User: Here is the target, a helix-turn-helix domain-containing protein: MNISEKLKAIRTAEGLTQVQLCEIMELSISTLKKVEAGYNDPALATIMKITKHPKFQKYALWLISDTTAPEAGQISPTLSPDGQNNKILSHSDRKTG
And here is the starting antibody Fv: VH: QVQLQESGPGLVKPSETLSLTCTVSGFSISDYDLHWVRQAPGKGLEWLGVIRIGYRTYYNTPFTSRLTISVDTSKNQFSLKLSSVTAADTAVYYCARSYVYYIDHWGQGTLVTVSS VL: EIVLTQSPDFQSVTPKEKVTITCRASQSVVSYFHWYQQKPDQSPKLLIKHASKLASGIPSRFSGSGSGTDFTLTINSLEAEDAATYYCQQTLTDTYTFGQGTKLEIK

Predicted complex (target, then binder):
């Protein structure tokens, strides 16, 4: 996954719309739309807003390094924690019901 | 006008499965996180779990092996199943919705008694 | 797990007085912290979201303050209809927790 795809995965794993994420992170909606559509790589400042945020810091290691450390509270939005407190489904496989 | 309404049997036998449905109106369940919370008689609120937009679930730690929260978007409903119940599971059960990490609307609650 | 401890457990109060309820988190929840009111035989109702933001339709006599670990709910001029149980909640973690509740009764 590239960094833009990872940012979208974090947002969808948190159950947030683009507008909601922008409100939480104080980002412009046009910036986020361009990043998620693949037009722009996110600036370092944008990445740091997410990795420093108390709700999203759990993804910081994965976002930067493609690595997880569940014992240290560092997880991925795309890998289900093996039946723990959540189950993550692929968006392409997610249907109603 | 946003409304949530719990329904299901008021009496469940020990060791069986408690099953409740929440029917909502005034919003689509696809647009909000959906919660179950319970309150034992004379006690405080206990958060059971959530099914988020995109249908990822999070359960309170004591319930991870017994609790299932699911949705039926065609009926605008979501459900609770709690297996292997005991008298300690006697409570009023609330469904609720949240927006950006706070619960903004609650159902009226339904009492479920676990008794032989 | 984050434990929320409310104080007091119970308070008998006189109308028009200022009432303060506190809630302490075992670790910082930043401002992912909310207050709910539950009147007898009713469902809970949102009062304060994100520590200090008044929910829609809630009277201005209610206010919230704090961040991190120490939070306060204030009722500036208590009315008889405010007799209820009040719960704090944290939503920083993926598993939410409530405080044990504070019951206010009218003298």
């Amino acid at each position: 996954m590239n960094i833009s795809e990872k940012l979208k995965a974090i947002r969808t794993a948190e159950g947030l719309t683009q507008v909601q994420l922008c409100e939480i992170m104080e980002l412009s909606i046009s910036t986020l739309k361009k990043v998620e559509a693949g037009y722009n790589d996110p600036a370092l400042a944008t990445i740091m807003k997410i990795t420093k945020h108390p709700k999203f810091q759990k993804y910081a290691l994965w976002l930067i390094s493609d690595t997880t450390a569940p014992e240290a509270g560092q997880i991925s939005p795309t890998l289900s924690p093996d039946g723990q407190n959540n189950k993550i489904l692929s968006h392409s496989d997610r249907k109603t019901g | 006008q946003v409304q949530l309404q719990e329904s299901g049997p008021g009496l469940v036998k020990p060791s069986e499965t408690l099953s409740l449905t929440c029917t909502v109106s005034g919003f689509s369940i696809s647009d909000y996180d959906l919660h179950w919370v319970r309150q034992a008689p004379g006690k405080g609120l206990e958060w059971l779990g959530v099914i988020r937009i995109g249908y990822r679930t999070y359960y309170n730690t004591p319930f991870t092996s017994r609790l299932t929260i699911s949705v039926d978007t065609s009926k605008n409903q979501f459900s609770l199943k709690l297996s292997s119940v005991t008298a300690a599971d006697t409570a009023v059960y609330y469904c609720a919705r949240s927006y950006v990490y706070y619960i903004d609307h609650w159902g009226q609650g339904t009492l479920v008694t676990v008794s032989s | 797990e984050i434990v929320l401890t409310q104080s007091p457990d119970f308070q008998s109060v006189t109308p028009k007085e200022k009432v303060t309820i506190t809630c302490r988190a075992s670790q910082s929840v930043v401002s992912y912290f909310h207050w709910y009111q539950q009147k007898p035989d009713q469902s809970p109702k949102l009062l304060i979201k994100h520590a200090s933001k008044l929910a829609s339709g809630i009277p201005s006599r209610f206010s919230g303050s704090g961040s991190g670990t120490d939070f306060t709910l204030t009722i500036n001029s208590l009315e008889a209809e405010d007799a209820a149980t009040y719960y704090c909640q944290q939503t920083l973690t993926d598993t939410y927790t409530f405080g044990q509740g504070t019951k206010l009764e009218i003298k």
Where do they meet?

Reply: The site includes target E14, Q20, I24 and K58 in helices, and the target loop carrying H53, P54 and K55. Antibody residues are marked heavy or light and numbered sequentially along each chain. All structures and binding effects here are inferred by computation, not observed.

User: With the start as the reference, what do heavy Y99->D and light Y32->V do in the first round?

Reply: The variant is expected to be a much weaker binder. Heavy Y99 in CDR-H3 rests against target Q20, and light Y32 in CDR-L1 against target H53 and K55. Losing both rings may strip away packing, though the variant has no reliable pose.

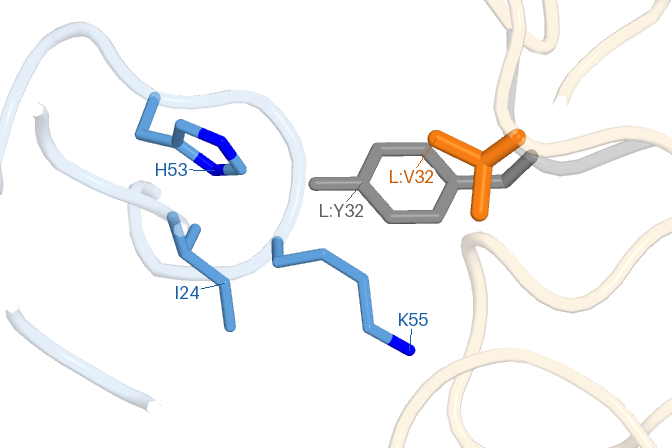
Light Y32->V on the reference pose, old side chain gray, new orange, and target I24, H53 and K55 blue. Dashes in these pictures mark polar contacts in a single prediction; the discussion ignores those that don't recur across predictions.

User: What about heavy R52->N with light T91->W?

Reply: A much weaker binder is expected. Heavy R52 in CDR-H2 forms a salt bridge with target E14, while the light T91 backbone in CDR-L3 hydrogen-bonds to target K55. The new contacts are uncertain; lost charge or added bulk could be responsible.

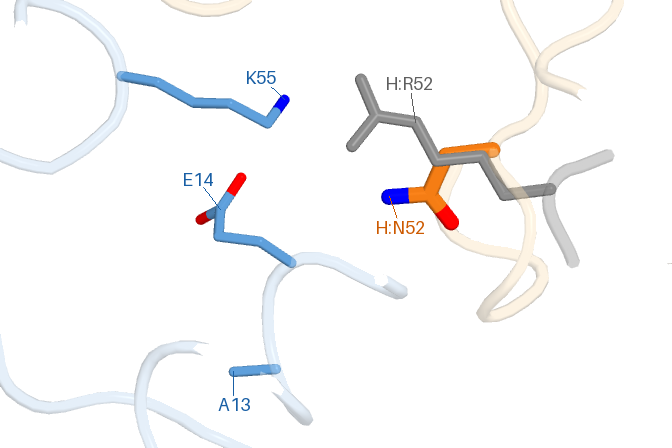
Heavy R52->N with target A13, E14 and K55.

User: And light Y32->F with light L92->F?

Reply: This is expected to be a weaker binder, with no dependable pose. Phenylalanine lacks the hydroxyl available to light Y32 for its hydrogen bond to target H53, and may fit poorly where light L92 meets target P54 and K55.

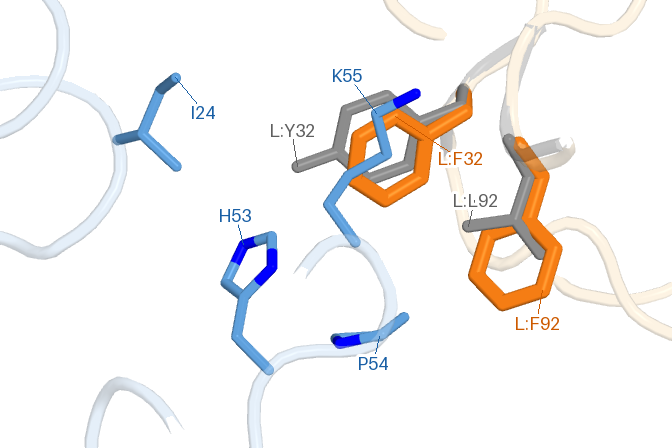
Light Y32->F and L92->F overlaid near target H53, P54 and K55.

User: Heavy R56->L and heavy Y58->L?

Reply: Predicted binding is about the same. Heavy R56 touches target A13 and I88 and hydrogen-bonds to the target P77 backbone; heavy Y58 meets target N85 and N86. The leucines make little contact. The pose shifts, losing the target E14 salt bridge but gaining a hydrogen bond to target Q20 and packing against target T12, which may compensate. The reference stays.

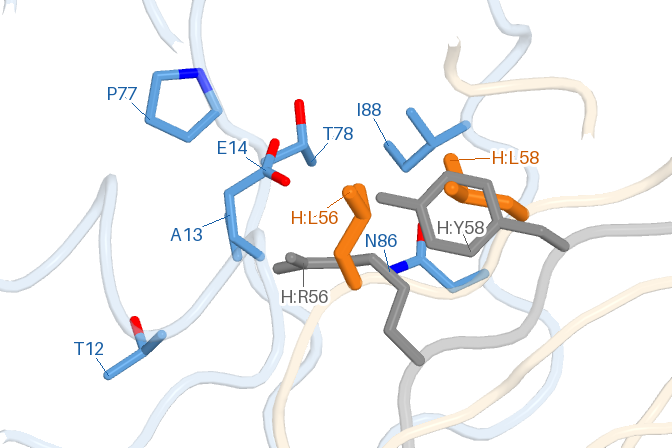
Heavy R56->L and Y58->L with target A13, P77, N86 and I88.

User: Heavy Y59->F plus light L92->K?

Reply: That is expected to be a much weaker binder. Heavy Y59 only grazes target N85, whereas light L92 lies against target P54 and K55. A lysine there might repel target K55, but the pose is unresolved and neither edit is isolated.

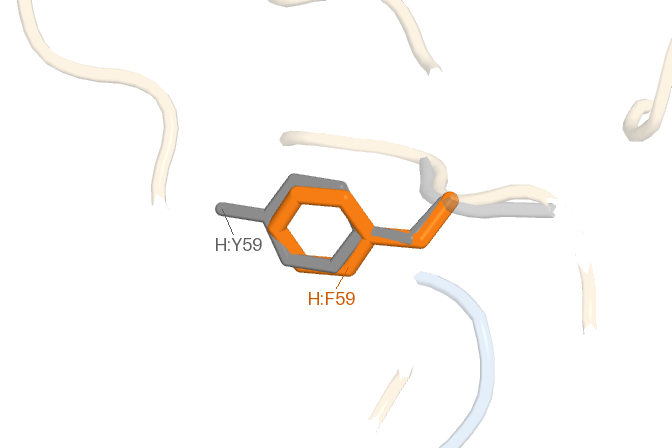
Heavy Y59->F on the reference pose.

User: How do heavy R52->Q and heavy Y101->D fare?

Reply: They are expected to give a much weaker binder. Both original residues engage target E14, and heavy Y101 also nestles against target L16, I24 and K55. No clear pose emerges, but aspartate plausibly sacrifices that packing and repels the glutamate.

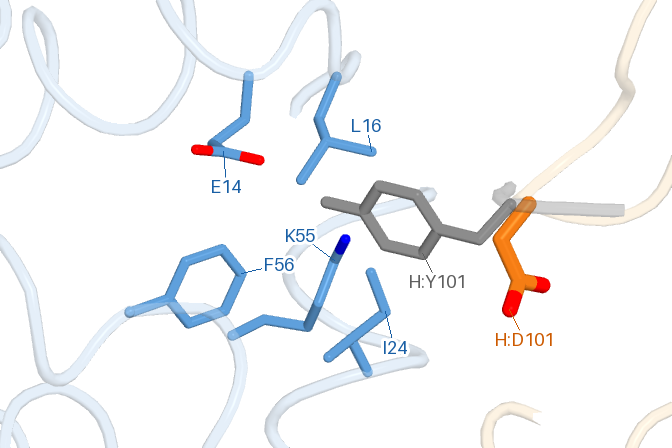
Heavy Y101->D overlaid near target E14, L16, I24 and K55.

User: And heavy R52->N alone?

Reply: The expectation is a weaker binder. Its contacts are uncertain, but neutral asparagine cannot keep the salt bridge to target E14. The larger drop in the earlier pairing suggests that light T91->W does harm of its own.

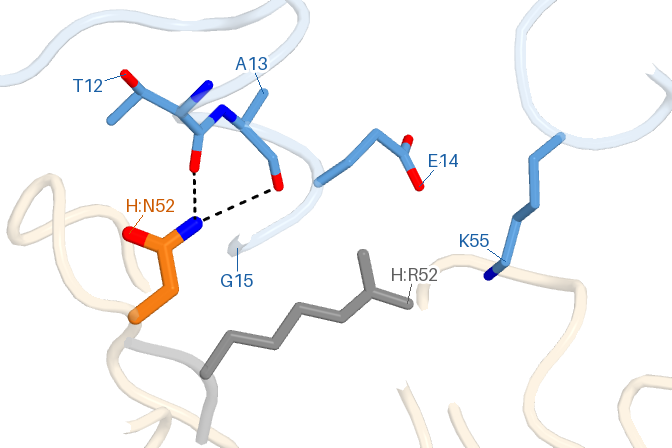
Heavy R52->N with target E14, G15 and K55.

User: What does light T91->S do?

Reply: It is expected to make a stronger binder, which becomes the reference. The backbone hydrogen bond to target K55 persists. As the pose shifts, heavy R56 hydrogen-bonds to the target S76 backbone and heavy Y99 to target Q20, while some packing on target A13, G15 and Q20 goes. Removing a methyl group may let the loops settle differently.

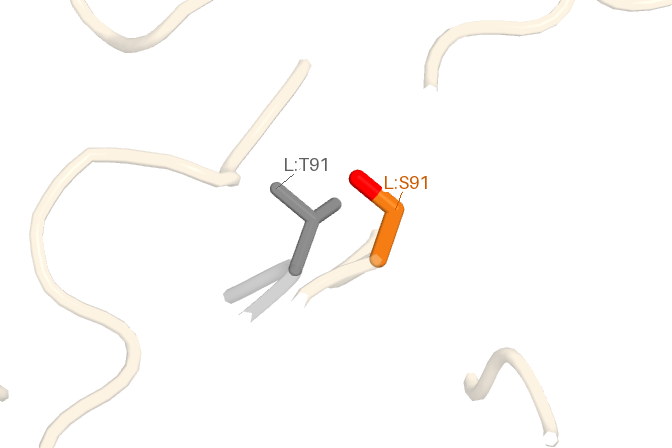
Light T91->S in close-up.

User: Next, heavy Y55->F with light T93->Y?

Reply: A much weaker binder is expected, without a trustworthy pose. Heavy Y55 leans on target A13, and light T93 just brushes target K55. These modest contacts do not explain so large a drop.

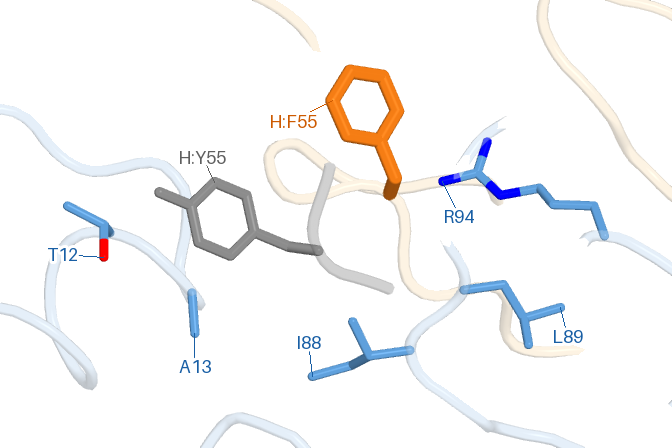
Heavy Y55->F overlaid near target T12, A13 and I88.

User: Heavy R56->K and light D94->G?

Reply: This pair is expected to yield a much weaker binder. Heavy R56 hydrogen-bonds to the target S76 backbone, and light D94 pairs with target K58. The new arrangement is unclear, but glycine forfeits that salt bridge, and lysine may not reproduce arginine's hydrogen bonding.

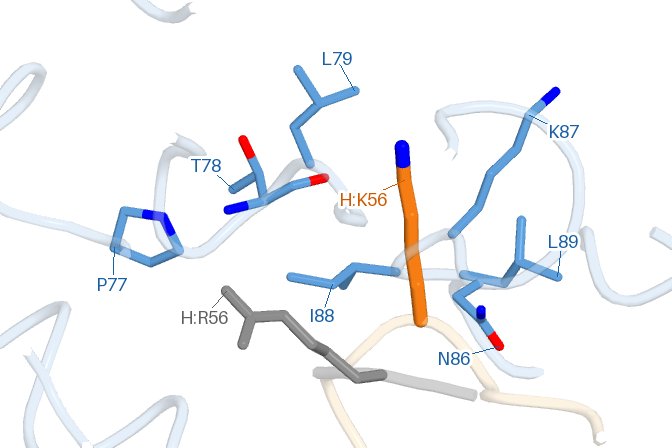
Heavy R56->K overlaid near target P77, T78 and N86.

User: Heavy Y55->S and light S31->N?

Reply: The result is expected to be a stronger binder, and both edits join the reference. In a shifted pose, heavy S55 still touches target A13 and adds a hydrogen bond to its backbone. Light position 31 has no lasting contact before or after, so the serine is the likelier cause, though it is not isolated.

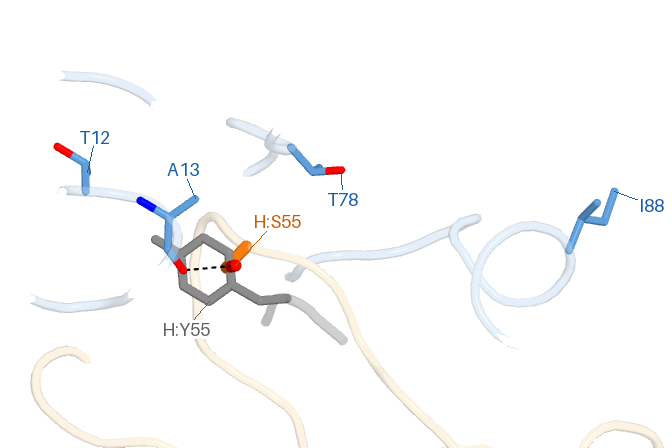
Heavy Y55->S with target T12, A13, T78 and I88.

User: What of light Y32->M with light S91->D?

Reply: That variant is expected to be a much weaker binder and cannot be placed reliably. Methionine replaces a flat ring lying against target H53 and K55. Light S91 reaches target K55 through its backbone, so aspartate may bury a charge without gaining a partner.

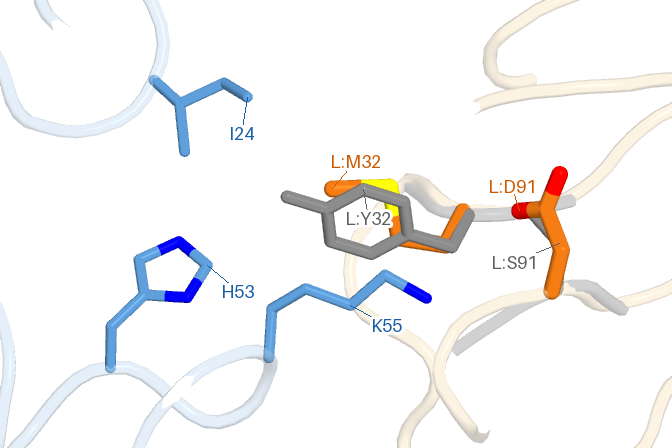
Light Y32->M and S91->D overlaid near target I24, H53 and K55.

User: Heavy R52->Q with heavy Y99->H?

Reply: The expectation is a much weaker binder. In this reference, heavy R52 touches target G15 and heavy Y99 hydrogen-bonds to target Q20. The shorter replacements may not reach, although their placement is uncertain.

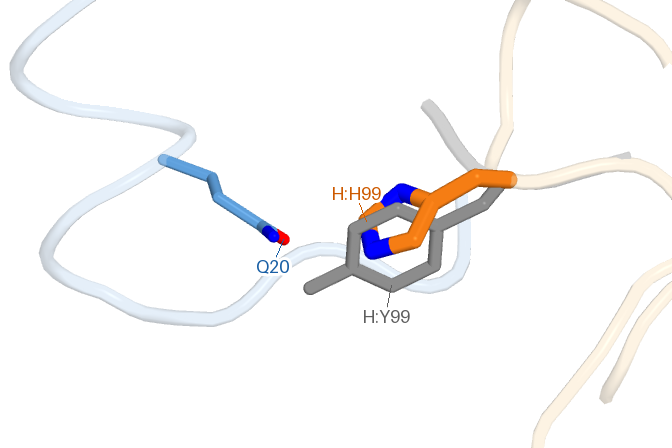
Heavy Y99->H overlaid near target Q20.

User: Heavy Y58->D with light D94->F?

Reply: These are expected to make a much weaker binder, with no settled pose. Heavy Y58 only skims target K58 and I75, while light D94 forms a salt bridge with that lysine. Losing the bridge may matter, as in the round with light D94->G.

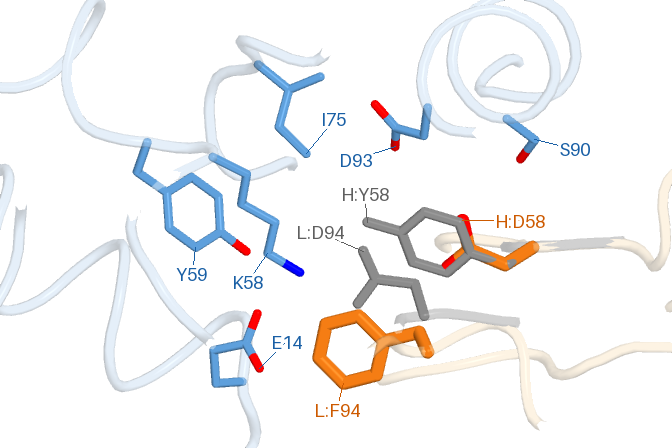
Heavy Y58->D and light D94->F overlaid near target E14, K58 and I75.

User: How about heavy R56->H and light L92->Q?

Reply: A weaker binder is expected. Histidine keeps the hydrogen bond to the target S76 backbone, its packing moving from target I75 and N86 to P77 and I88. Glutamine preserves the contacts with target P54 and K55, and heavy Y58 gains a hydrogen bond to target K58. The contacts leave the decline unexplained.

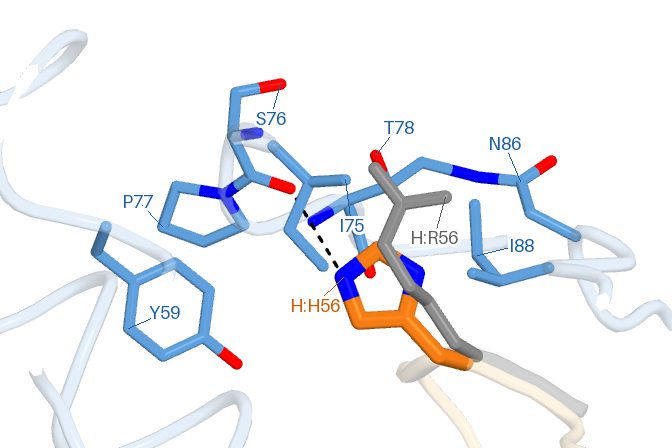
Heavy R56->H with target I75, S76, P77, N86 and I88.

User: Heavy G54->A and heavy S55->G?

Reply: This is expected to be a much stronger binder and becomes the reference. Heavy A54 packs against target A13, where glycine had no stable contact. Heavy G55 gives up serine's contacts with target A13 and only grazes target L79. The pose shifts, and heavy R52 regains its salt bridge with target E14, despite nearing target K58. Moving the flexible glycine may let CDR-H2 fit better, but the two effects cannot be separated.

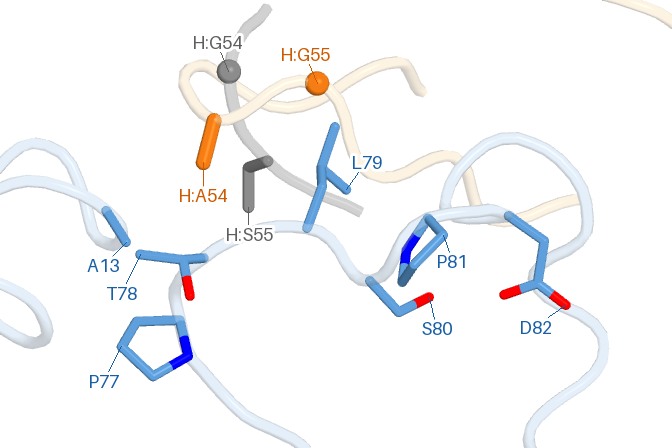
Heavy G54->A and S55->G with target A13, T78 and L79.

User: And heavy Y101->L?

Reply: It is expected to be a much weaker binder. The tyrosine hydrogen-bonds to target E14 while lying against target L16 and K55. Leucine gives no firm pose, suggesting that hydrophobicity alone cannot replace a ring with a hydroxyl.

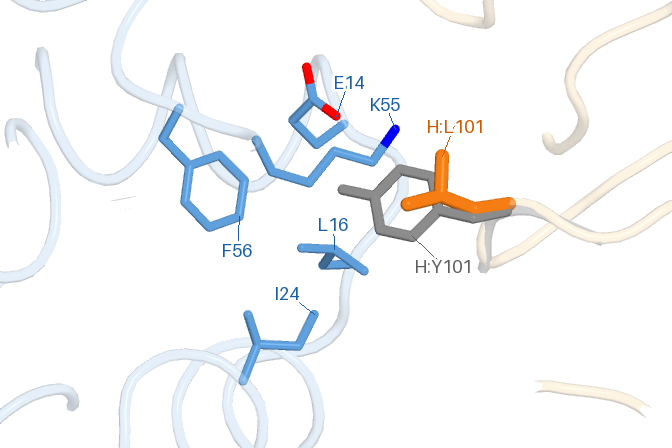
Heavy Y101->L overlaid near target E14, L16 and K55.

User: Heavy R52->E with heavy Y101->D?

Reply: A much weaker binder is expected. Two partners of target E14 become acidic and would probably repel it, though the new contacts are undetermined.

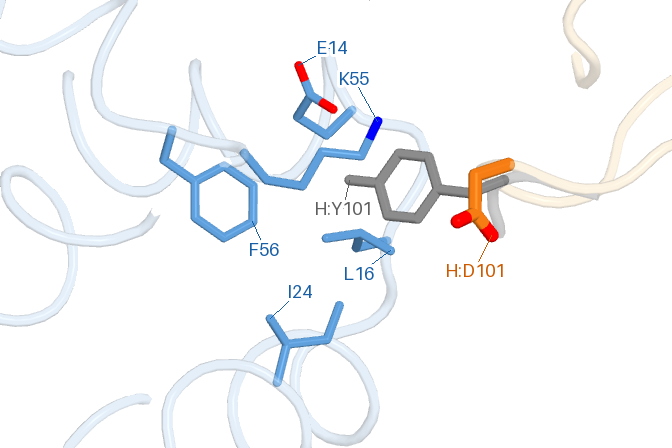
Heavy Y101->D overlaid near target E14, L16 and K55.

User: Which design comes out best overall?

Reply: The one carrying heavy G54->A and Y55->G with light S31->N and T91->S: VH: QVQLQESGPGLVKPSETLSLTCTVSGFSISDYDLHWVRQAPGKGLEWLGVIRIAGRTYYNTPFTSRLTISVDTSKNQFSLKLSSVTAADTAVYYCARSYVYYIDHWGQGTLVTVSS VL: EIVLTQSPDFQSVTPKEKVTITCRASQSVVNYFHWYQQKPDQSPKLLIKHASKLASGIPSRFSGSGSGTDFTLTINSLEAEDAATYYCQQSLTDTYTFGQGTKLEIK
It is expected to be a much stronger binder than the start, and its interface is modelled with confidence.

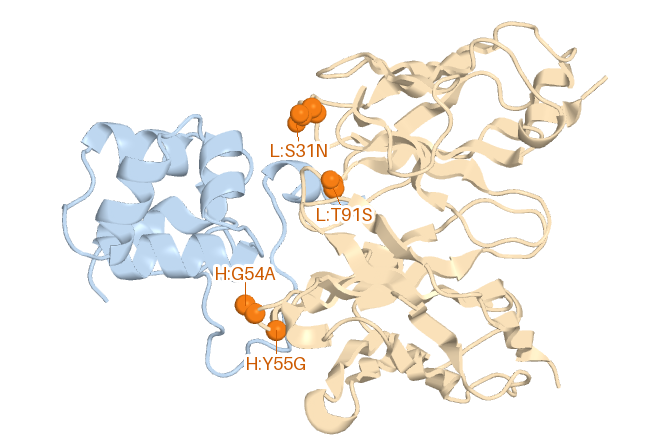
The whole final complex, target pale blue and binder pale orange, with side chains that differ from the start as orange spheres.

User: What does this target want from a binder?

Reply: The predictions favor a positive heavy R52 and an aromatic, hydrogen-bonding heavy Y101 around target E14, each supported by a single edit. They also favor a small serine at light 91, whose backbone joins that of light L92 in holding target K55.

Paired edits give less direct support to acidic light D94 opposite target K58, light Y32 and L92 against the target H53 to K55 loop, heavy Y99 at target Q20, and compact heavy A54 and G55 near target A13. Heavy R56 hydrogen-bonds to the target S76 and T78 backbones, although an earlier design tolerates leucine there.

The predictions argue against acids facing target E14, bulk or negative charge at light 91, lysine at light 92, and giving up the tyrosines at heavy 99, heavy 101 and light 32.